The binder covered a largely uncharged patch on a cytochrome c domain-containing protein from Pseudomonadota. One side of this surface was helical and rich in small side chains, while loops bearing valine, leucine, methionine and proline formed the rest.

Target sequence: MTYRQTAILLLALCAGSAAAAPVNGEKIYTATCLACHGAGVLGAPKTGDKAGWKPRIAKGKPALYASALNGVKMMPPRGGNPALKDDEVKAAVDFMTAKSN

Starting minibinder, 71 residues: SAKKAEFIRALKHMALANVIRMYNYFKRMALEKMAELRARGGSSRDRRRYRKLRRRYKVFKDGYEEFMRNQ

Predicted structure:
Amino acid sequence: MTYRQTAILLLALCAGSAAAAPVNGEKIYTATCLACHGAGVLGAPKTGDKAGWKPRIAKGKPALYASALNGVKMMPPRGGNPALKDDEVKAAVDFMTAKSN
Amino acid sequence: SAKKAEFIRALKHMALANVIRMYNYFKRMALEKMAELRARGGSSRDRRRYRKLRRRYKVFKDGYEEFMRNQ
Repeated sequence: MTYRQTAILLLALCAGSAAAAPVNGEKIYTATCLACHGAGVLGAPKTGDKAGWKPRIAKGKPALYASALNGVKMMPPRGGNPALKDDEVKAAVDFMTAKSN
Repeated sequence: SAKKAEFIRALKHMALANVIRMYNYFKRMALEKMAELRARGGSSRDRRRYRKLRRRYKVFKDGYEEFMRNQ
């Protein structure tokens, strides 16, 4: 809605003035990742567990993003929600790592 | 168990189609890995890994089934 209002004012697609709503990593985490990463089911590293996340964070953000997007071992691609966009998956990873470093 | 209860509470935040998709993925992966560990034969490490995975899968399966009964 807001980007349409700006687009009406600026036909030249200066959409930068009416930025889309930012991706909410916490909301995506809650709706997609919390089921496994909250309780630690099937050995998922728990969000907030600094010791469990330390070796994973040490691999670097690109490796964490790739694992979340493509799946790794028991973790499904995109946390099991194929409708998530790449930026949404990355925002959820950022939320978990920020809580777990 | 407390872990099962926490898992069920978290599932309530998910769209039902995604809960089912997640469960089927984890079920396939867990059953395949358990079968692999059994087929490799009897190292004590592989037997411990099998039992650990089986226990973890039971918590996951029991939580899913309880959640689905209440849908």

The binder's first helix lay along the target between T30 and V41. Its second helix reached target C36, L42 and the loop from M74 to P82, and its third met target V41 and L42. Each trial made one mutation in the parent, the best design up to that point. All structures and binding outcomes described here were computed, and none was measured.

In the first trial, the L11→W change was predicted to hurt binding severely. Binder L11, on the first helix, had only grazed target A35, and the variant could not be placed on the target with confidence. There was presumably too little room for an indole ring, and leucine was retained.

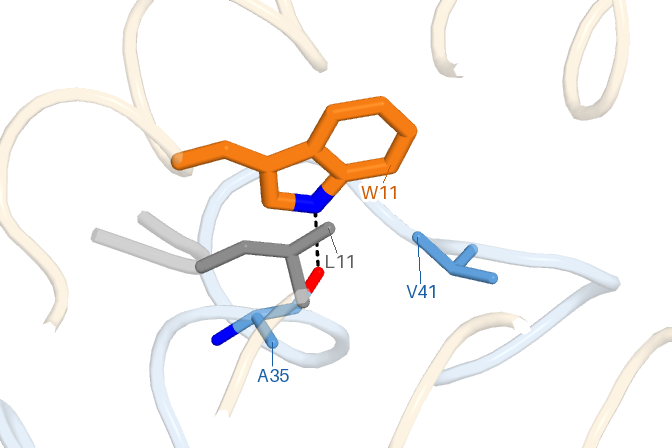
Binder L11→W beside target A35 and V41, with the old side chain in gray, the new one in orange and target residues in blue. In every panel, a dashed line is a polar contact in that particular model; the discussion ignores those that don't recur across predictions.

Carrying N18→Y, the design was predicted to be a weaker binder than the parent. On the second helix, tyrosine kept the contact with target N81, reached G80 and hydrogen-bonded to the G79 backbone. Despite further gains on the first helix, binder R21 lost target P82, and binder Y25 lost target M75 and P77. The larger ring may have shifted its helix against the loop, and the parent was kept.

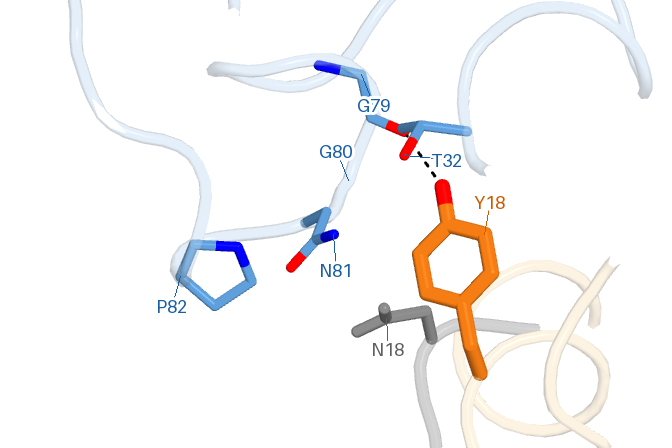
Binder N18→Y with target T32, G79, G80, N81 and P82.

The A10→L variant was expected to bind the target about as well as the parent. Binder A10, on the first helix, rested against target L34 and A35, and leucine extended this contact to G38 and A39. The wider coverage brought no evident benefit, so alanine stayed.

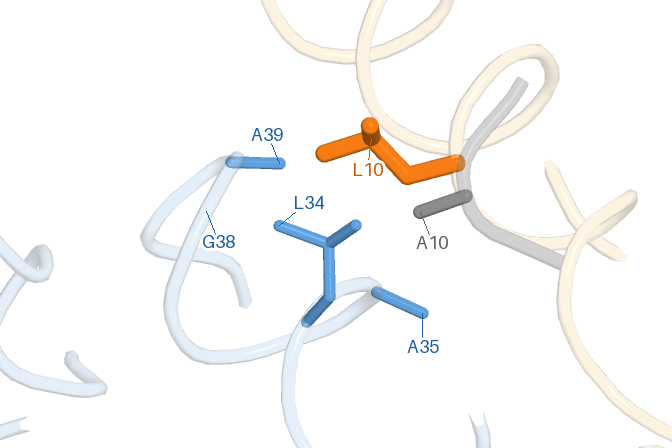
Binder A10→L with target L34, A35, G38 and A39.

The F26→W change was modelled as neutral for binding. From the second helix, binder F26 sat among target C36, L42, M74, M75 and P76. Tryptophan exchanged M75 for V41 and hydrogen-bonded to the M74 backbone, while binder R21 and Y25 also gained bonds to the target backbone. This nonpolar site apparently accepted either ring, and the mutation was not adopted.

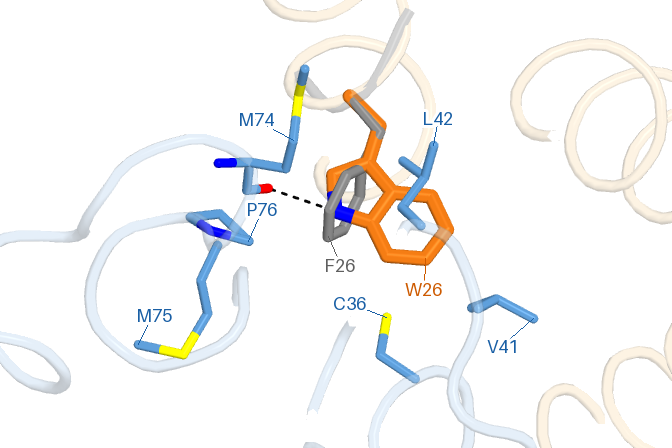
Binder F26→W among target C36, V41, L42, M74, M75 and P76.

With M29→N, the design was predicted to be a stronger binder than the parent. Methionine on the second helix had lain against target M74. Asparagine preserved that contact and added a hydrogen bond to the backbone of target K73, suggesting that a short amide suited the available main chain of this loop. The variant became the parent.

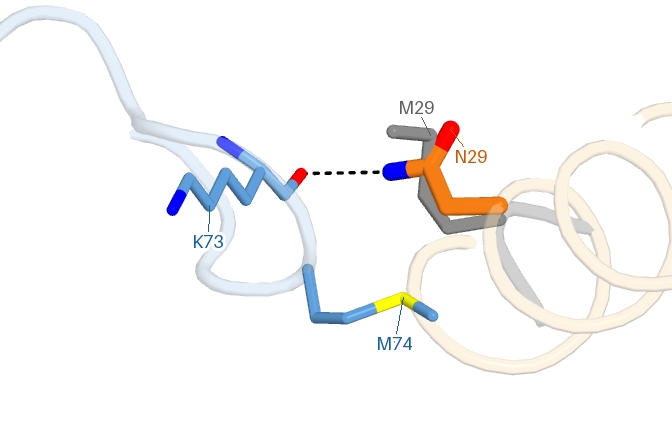
Binder M29→N beside target K73 and M74.

The F7→L variant was expected to bind less tightly than this new parent. Binder F7, on the first helix, spanned target A35 and V41, whereas leucine reached only A35. Contacts elsewhere were both gained and lost, but the likeliest cause was the shorter reach across this nonpolar surface. Phenylalanine was retained.

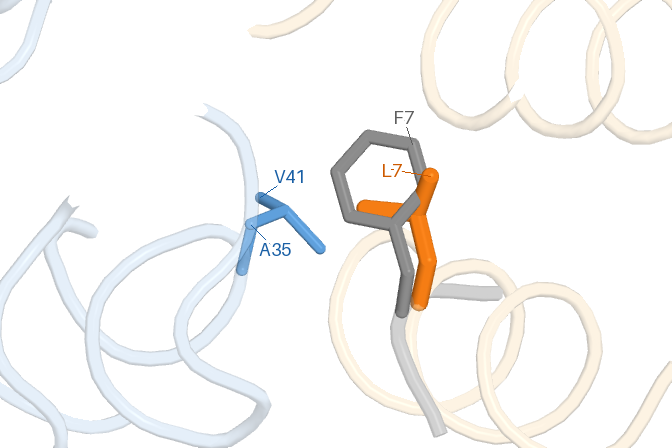
Binder F7→L with target A35 and V41.

The A10→G change was computed to help binding. Alanine had rested on target L34 and A35, which glycine scarcely touched, and binder R56 lost its contact with target G43. These contacts did not explain the gain, particularly as glycine usually destabilizes a helix. The mutation was carried forward alongside M29→N.

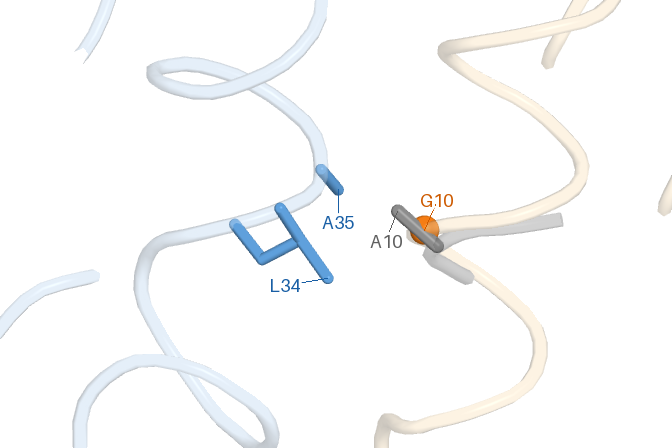
Binder A10→G opposite target L34 and A35.

Carrying F26→M, the design was modelled as a stronger binder than the parent. Methionine kept the contacts with target C36, L42, M74 and P76, giving up M75. On the first helix, binder K3 gained hydrogen bonds to the backbone of target A39 and G40, and binder E6 formed a salt bridge with target K46. A flexible nonpolar chain may have let the binder settle better than either aromatic ring did. The mutation joined the other two in the parent.

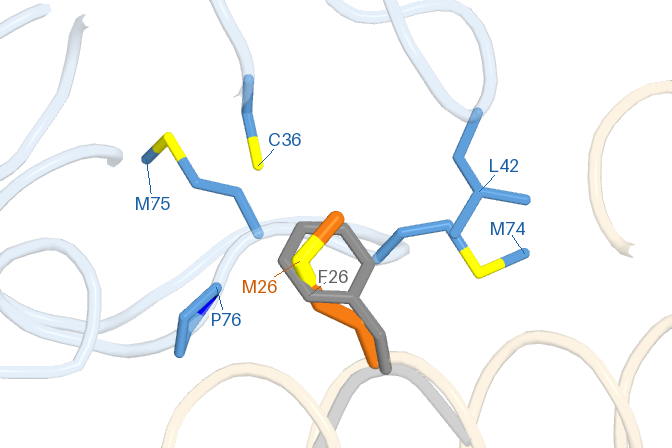
Binder F26→M among target C36, L42, M74, M75 and P76.

The M14→W variant was expected to bind far less tightly than the parent. Binder M14, in the loop after the first helix, only brushed target A31, T32 and A35, yet tryptophan left no reliable bound arrangement. As at binder position 11, light contact may have concealed a confined space. The variant was set aside.

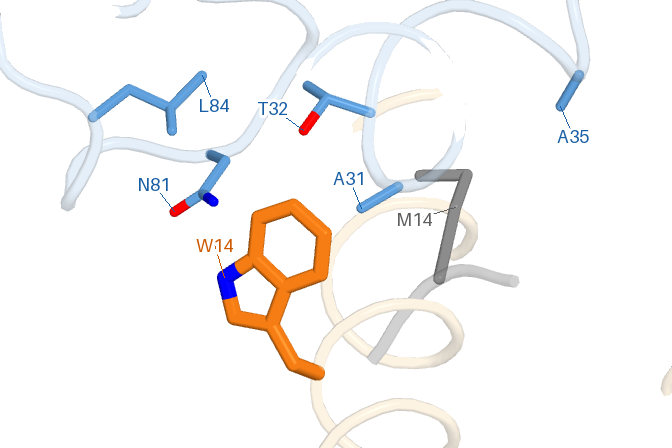
Binder M14→W, superimposed on the parent's pose, with target A31, T32, A35, N81 and L84.

The F7→A change was predicted to hurt binding greatly. Without the ring that had covered target A35 and V41, the position made only faint contact with them and with A39. The bonds from binder K3 and E6 to the target also vanished, and new contacts on the other helices did not compensate. Together with the leucine result, this implied that F7 anchored the first helix, and it remained in place.

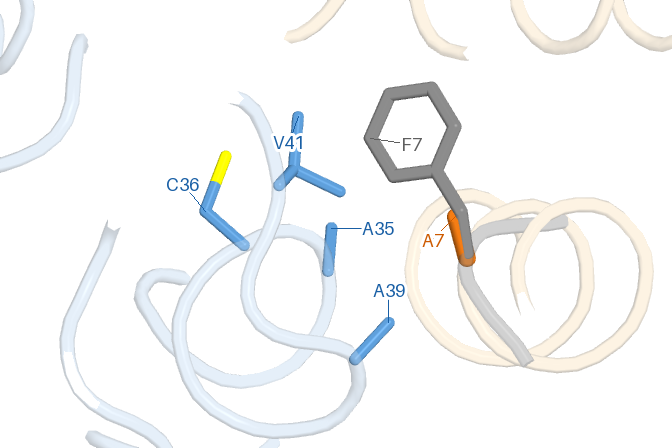
Binder F7→A with target A35, C36, A39 and V41.

With E6→Q, the design was predicted to bind much like the parent. Glutamine gave up the salt bridge to target K46 but stayed against A39, and it both touched G38 and hydrogen-bonded to its backbone. One polar interaction may have replaced another, or the bridge may have contributed little. The parent was unchanged.

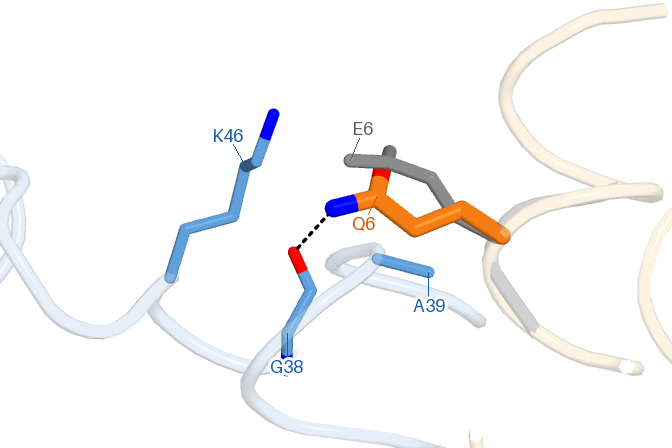
Binder E6→Q near target G38, A39 and K46.

The E6→Y variant was expected to bind about as tightly as the parent. Tyrosine lay against target G38 and A39 without the K46 salt bridge, and binder K3 lost its hydrogen bond to target A39. Glutamate was kept, although both substitutions suggested that its charge was dispensable, as is common for surface salt bridges.

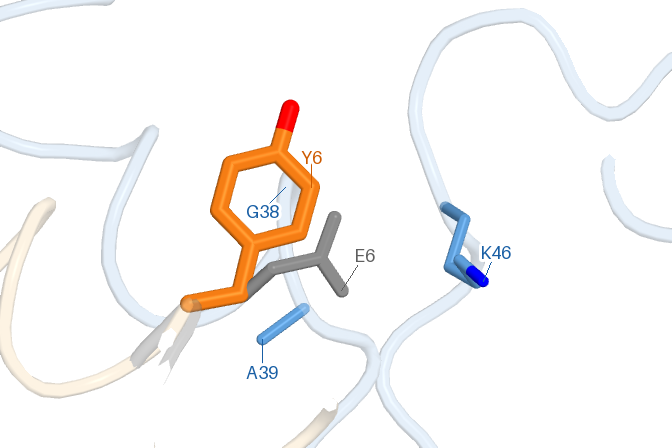
Binder E6→Y near target G38, A39 and K46.

The R56→M change was computed to be neutral for binding. In the parent, this third-helix arginine touched target L42 and G43, while methionine touched only L42. The aliphatic part of either side chain probably sufficed against the leucine. Arginine stayed.

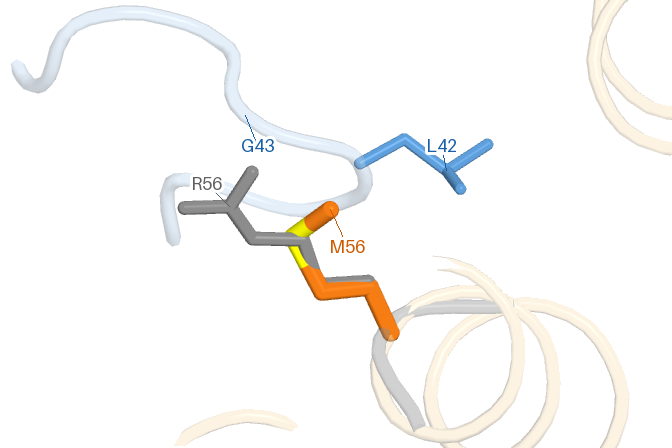
Binder R56→M with target L42 and G43.

Carrying R21→Q, the design was modelled as binding about equally with the parent. Glutamine on the second helix maintained the contact with target P82 but lost arginine's hydrogen bond to the G80 backbone. That bond seemed to add little, perhaps because water could replace it. The mutation was not carried forward.

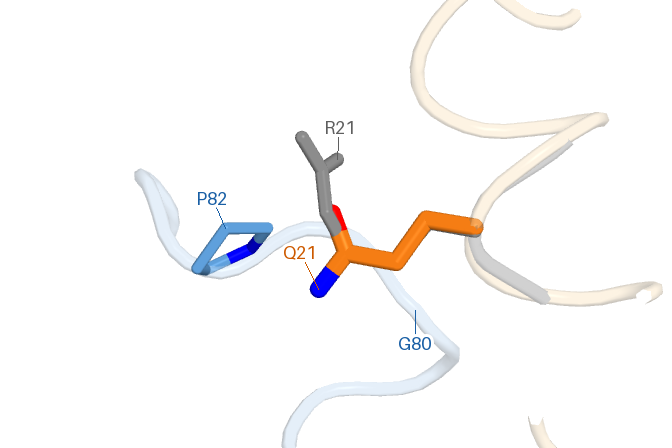
Binder R21→Q beside target G80 and P82.

The H13→W variant was expected to bind roughly as well as the parent. Histidine and tryptophan both leaned on target T30 from the first helix. The larger ring presumably had space at this edge of the interface, but it found no new partner, and histidine was retained.

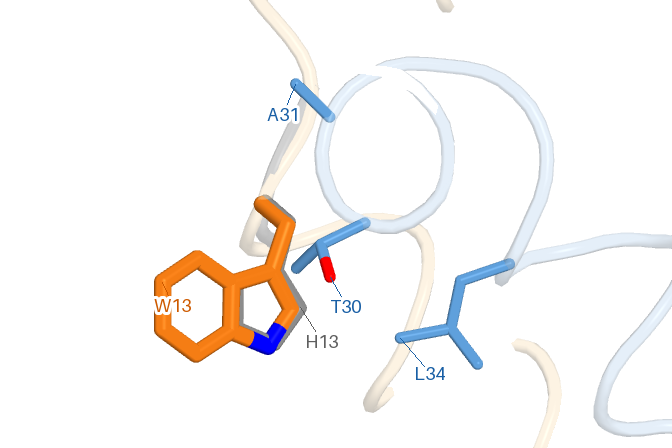
Binder H13→W with target T30, A31 and L34.

The N18→T change left predicted binding essentially unaltered. Threonine kept asparagine's contact with target N81 and added G80, without the losses along the second helix that had accompanied tyrosine. A small polar residue appeared sufficient beside this loop, and asparagine stayed.

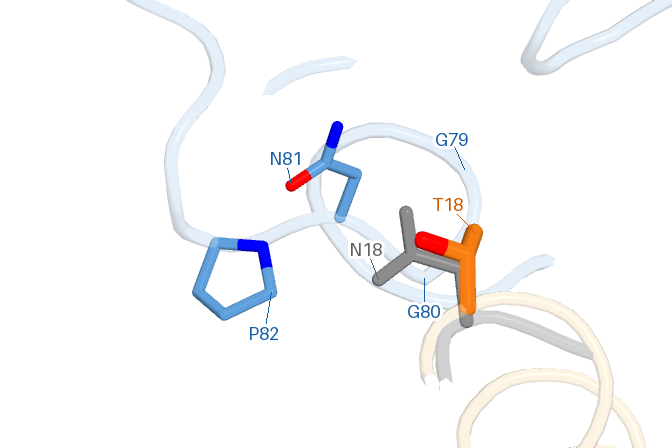
Binder N18→T with target G79, G80, N81 and P82.

With F60→K, the design was predicted to be a far weaker binder than the parent. Phenylalanine on the third helix had rested on target L42. Lysine touched both V41 and L42, but binder K3 lost its hold on target A39 and G40. Placing a charge against nonpolar residues was probably costly, and removing the ring may also have disturbed the packing between the binder's helices. The mutation was rejected.

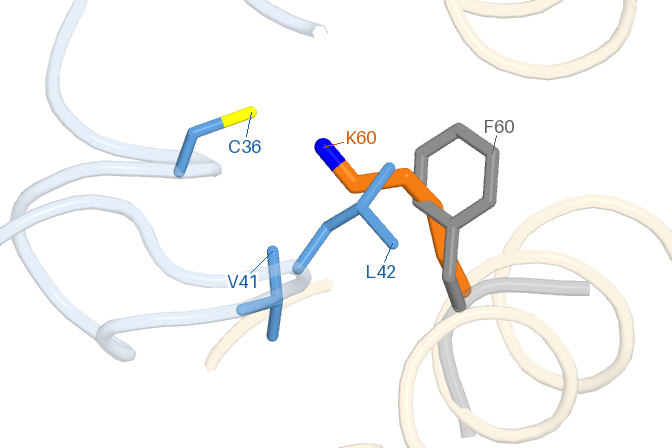
Binder F60→K with target C36, V41 and L42.

The best design overall combined A10→G, F26→M and M29→N. It was predicted to bind far better than the starting design, and its interface was modelled with confidence.

Final sequence: SAKKAEFIRGLKHMALANVIRMYNYMKRNALEKMAELRARGGSSRDRRRYRKLRRRYKVFKDGYEEFMRNQ

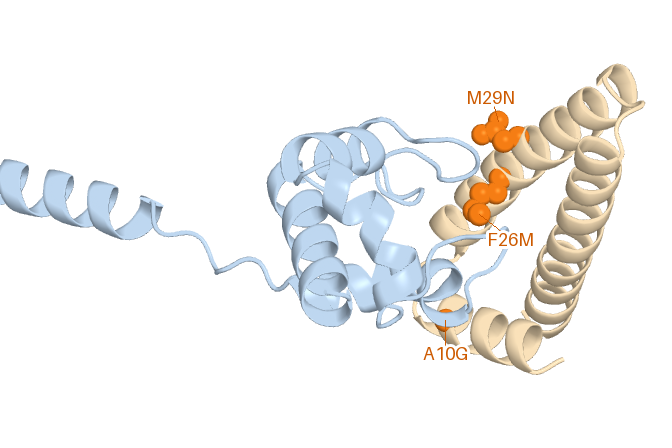
The final complex, with the target in pale blue, the binder in pale orange and the side chains that differ from the start as orange spheres.

Taken together, the predictions favored nonpolar coverage of target A35, V41, L42 and the stretch from M74 to P76. Binder positions 7, 26 and 60 appeared to carry this interface. Phenylalanine outperformed smaller residues at 7 and lysine at 60, while flexible methionine surpassed both aromatic residues at 26. Binder Y25 also covered the target loop, although it was never varied. Around this center, the preferred binder residues were asparagine at 29, within reach of the target K73 backbone, glycine at 10, and a small polar side chain at 18. Binder positions 6, 13, 21 and 56 tolerated the substitutions tried, without gain. The changes to avoid in the binder, on these predictions, were tryptophan at 11 or 14, tyrosine at 18, a smaller side chain at 7, and a positive charge in place of the ring at 60.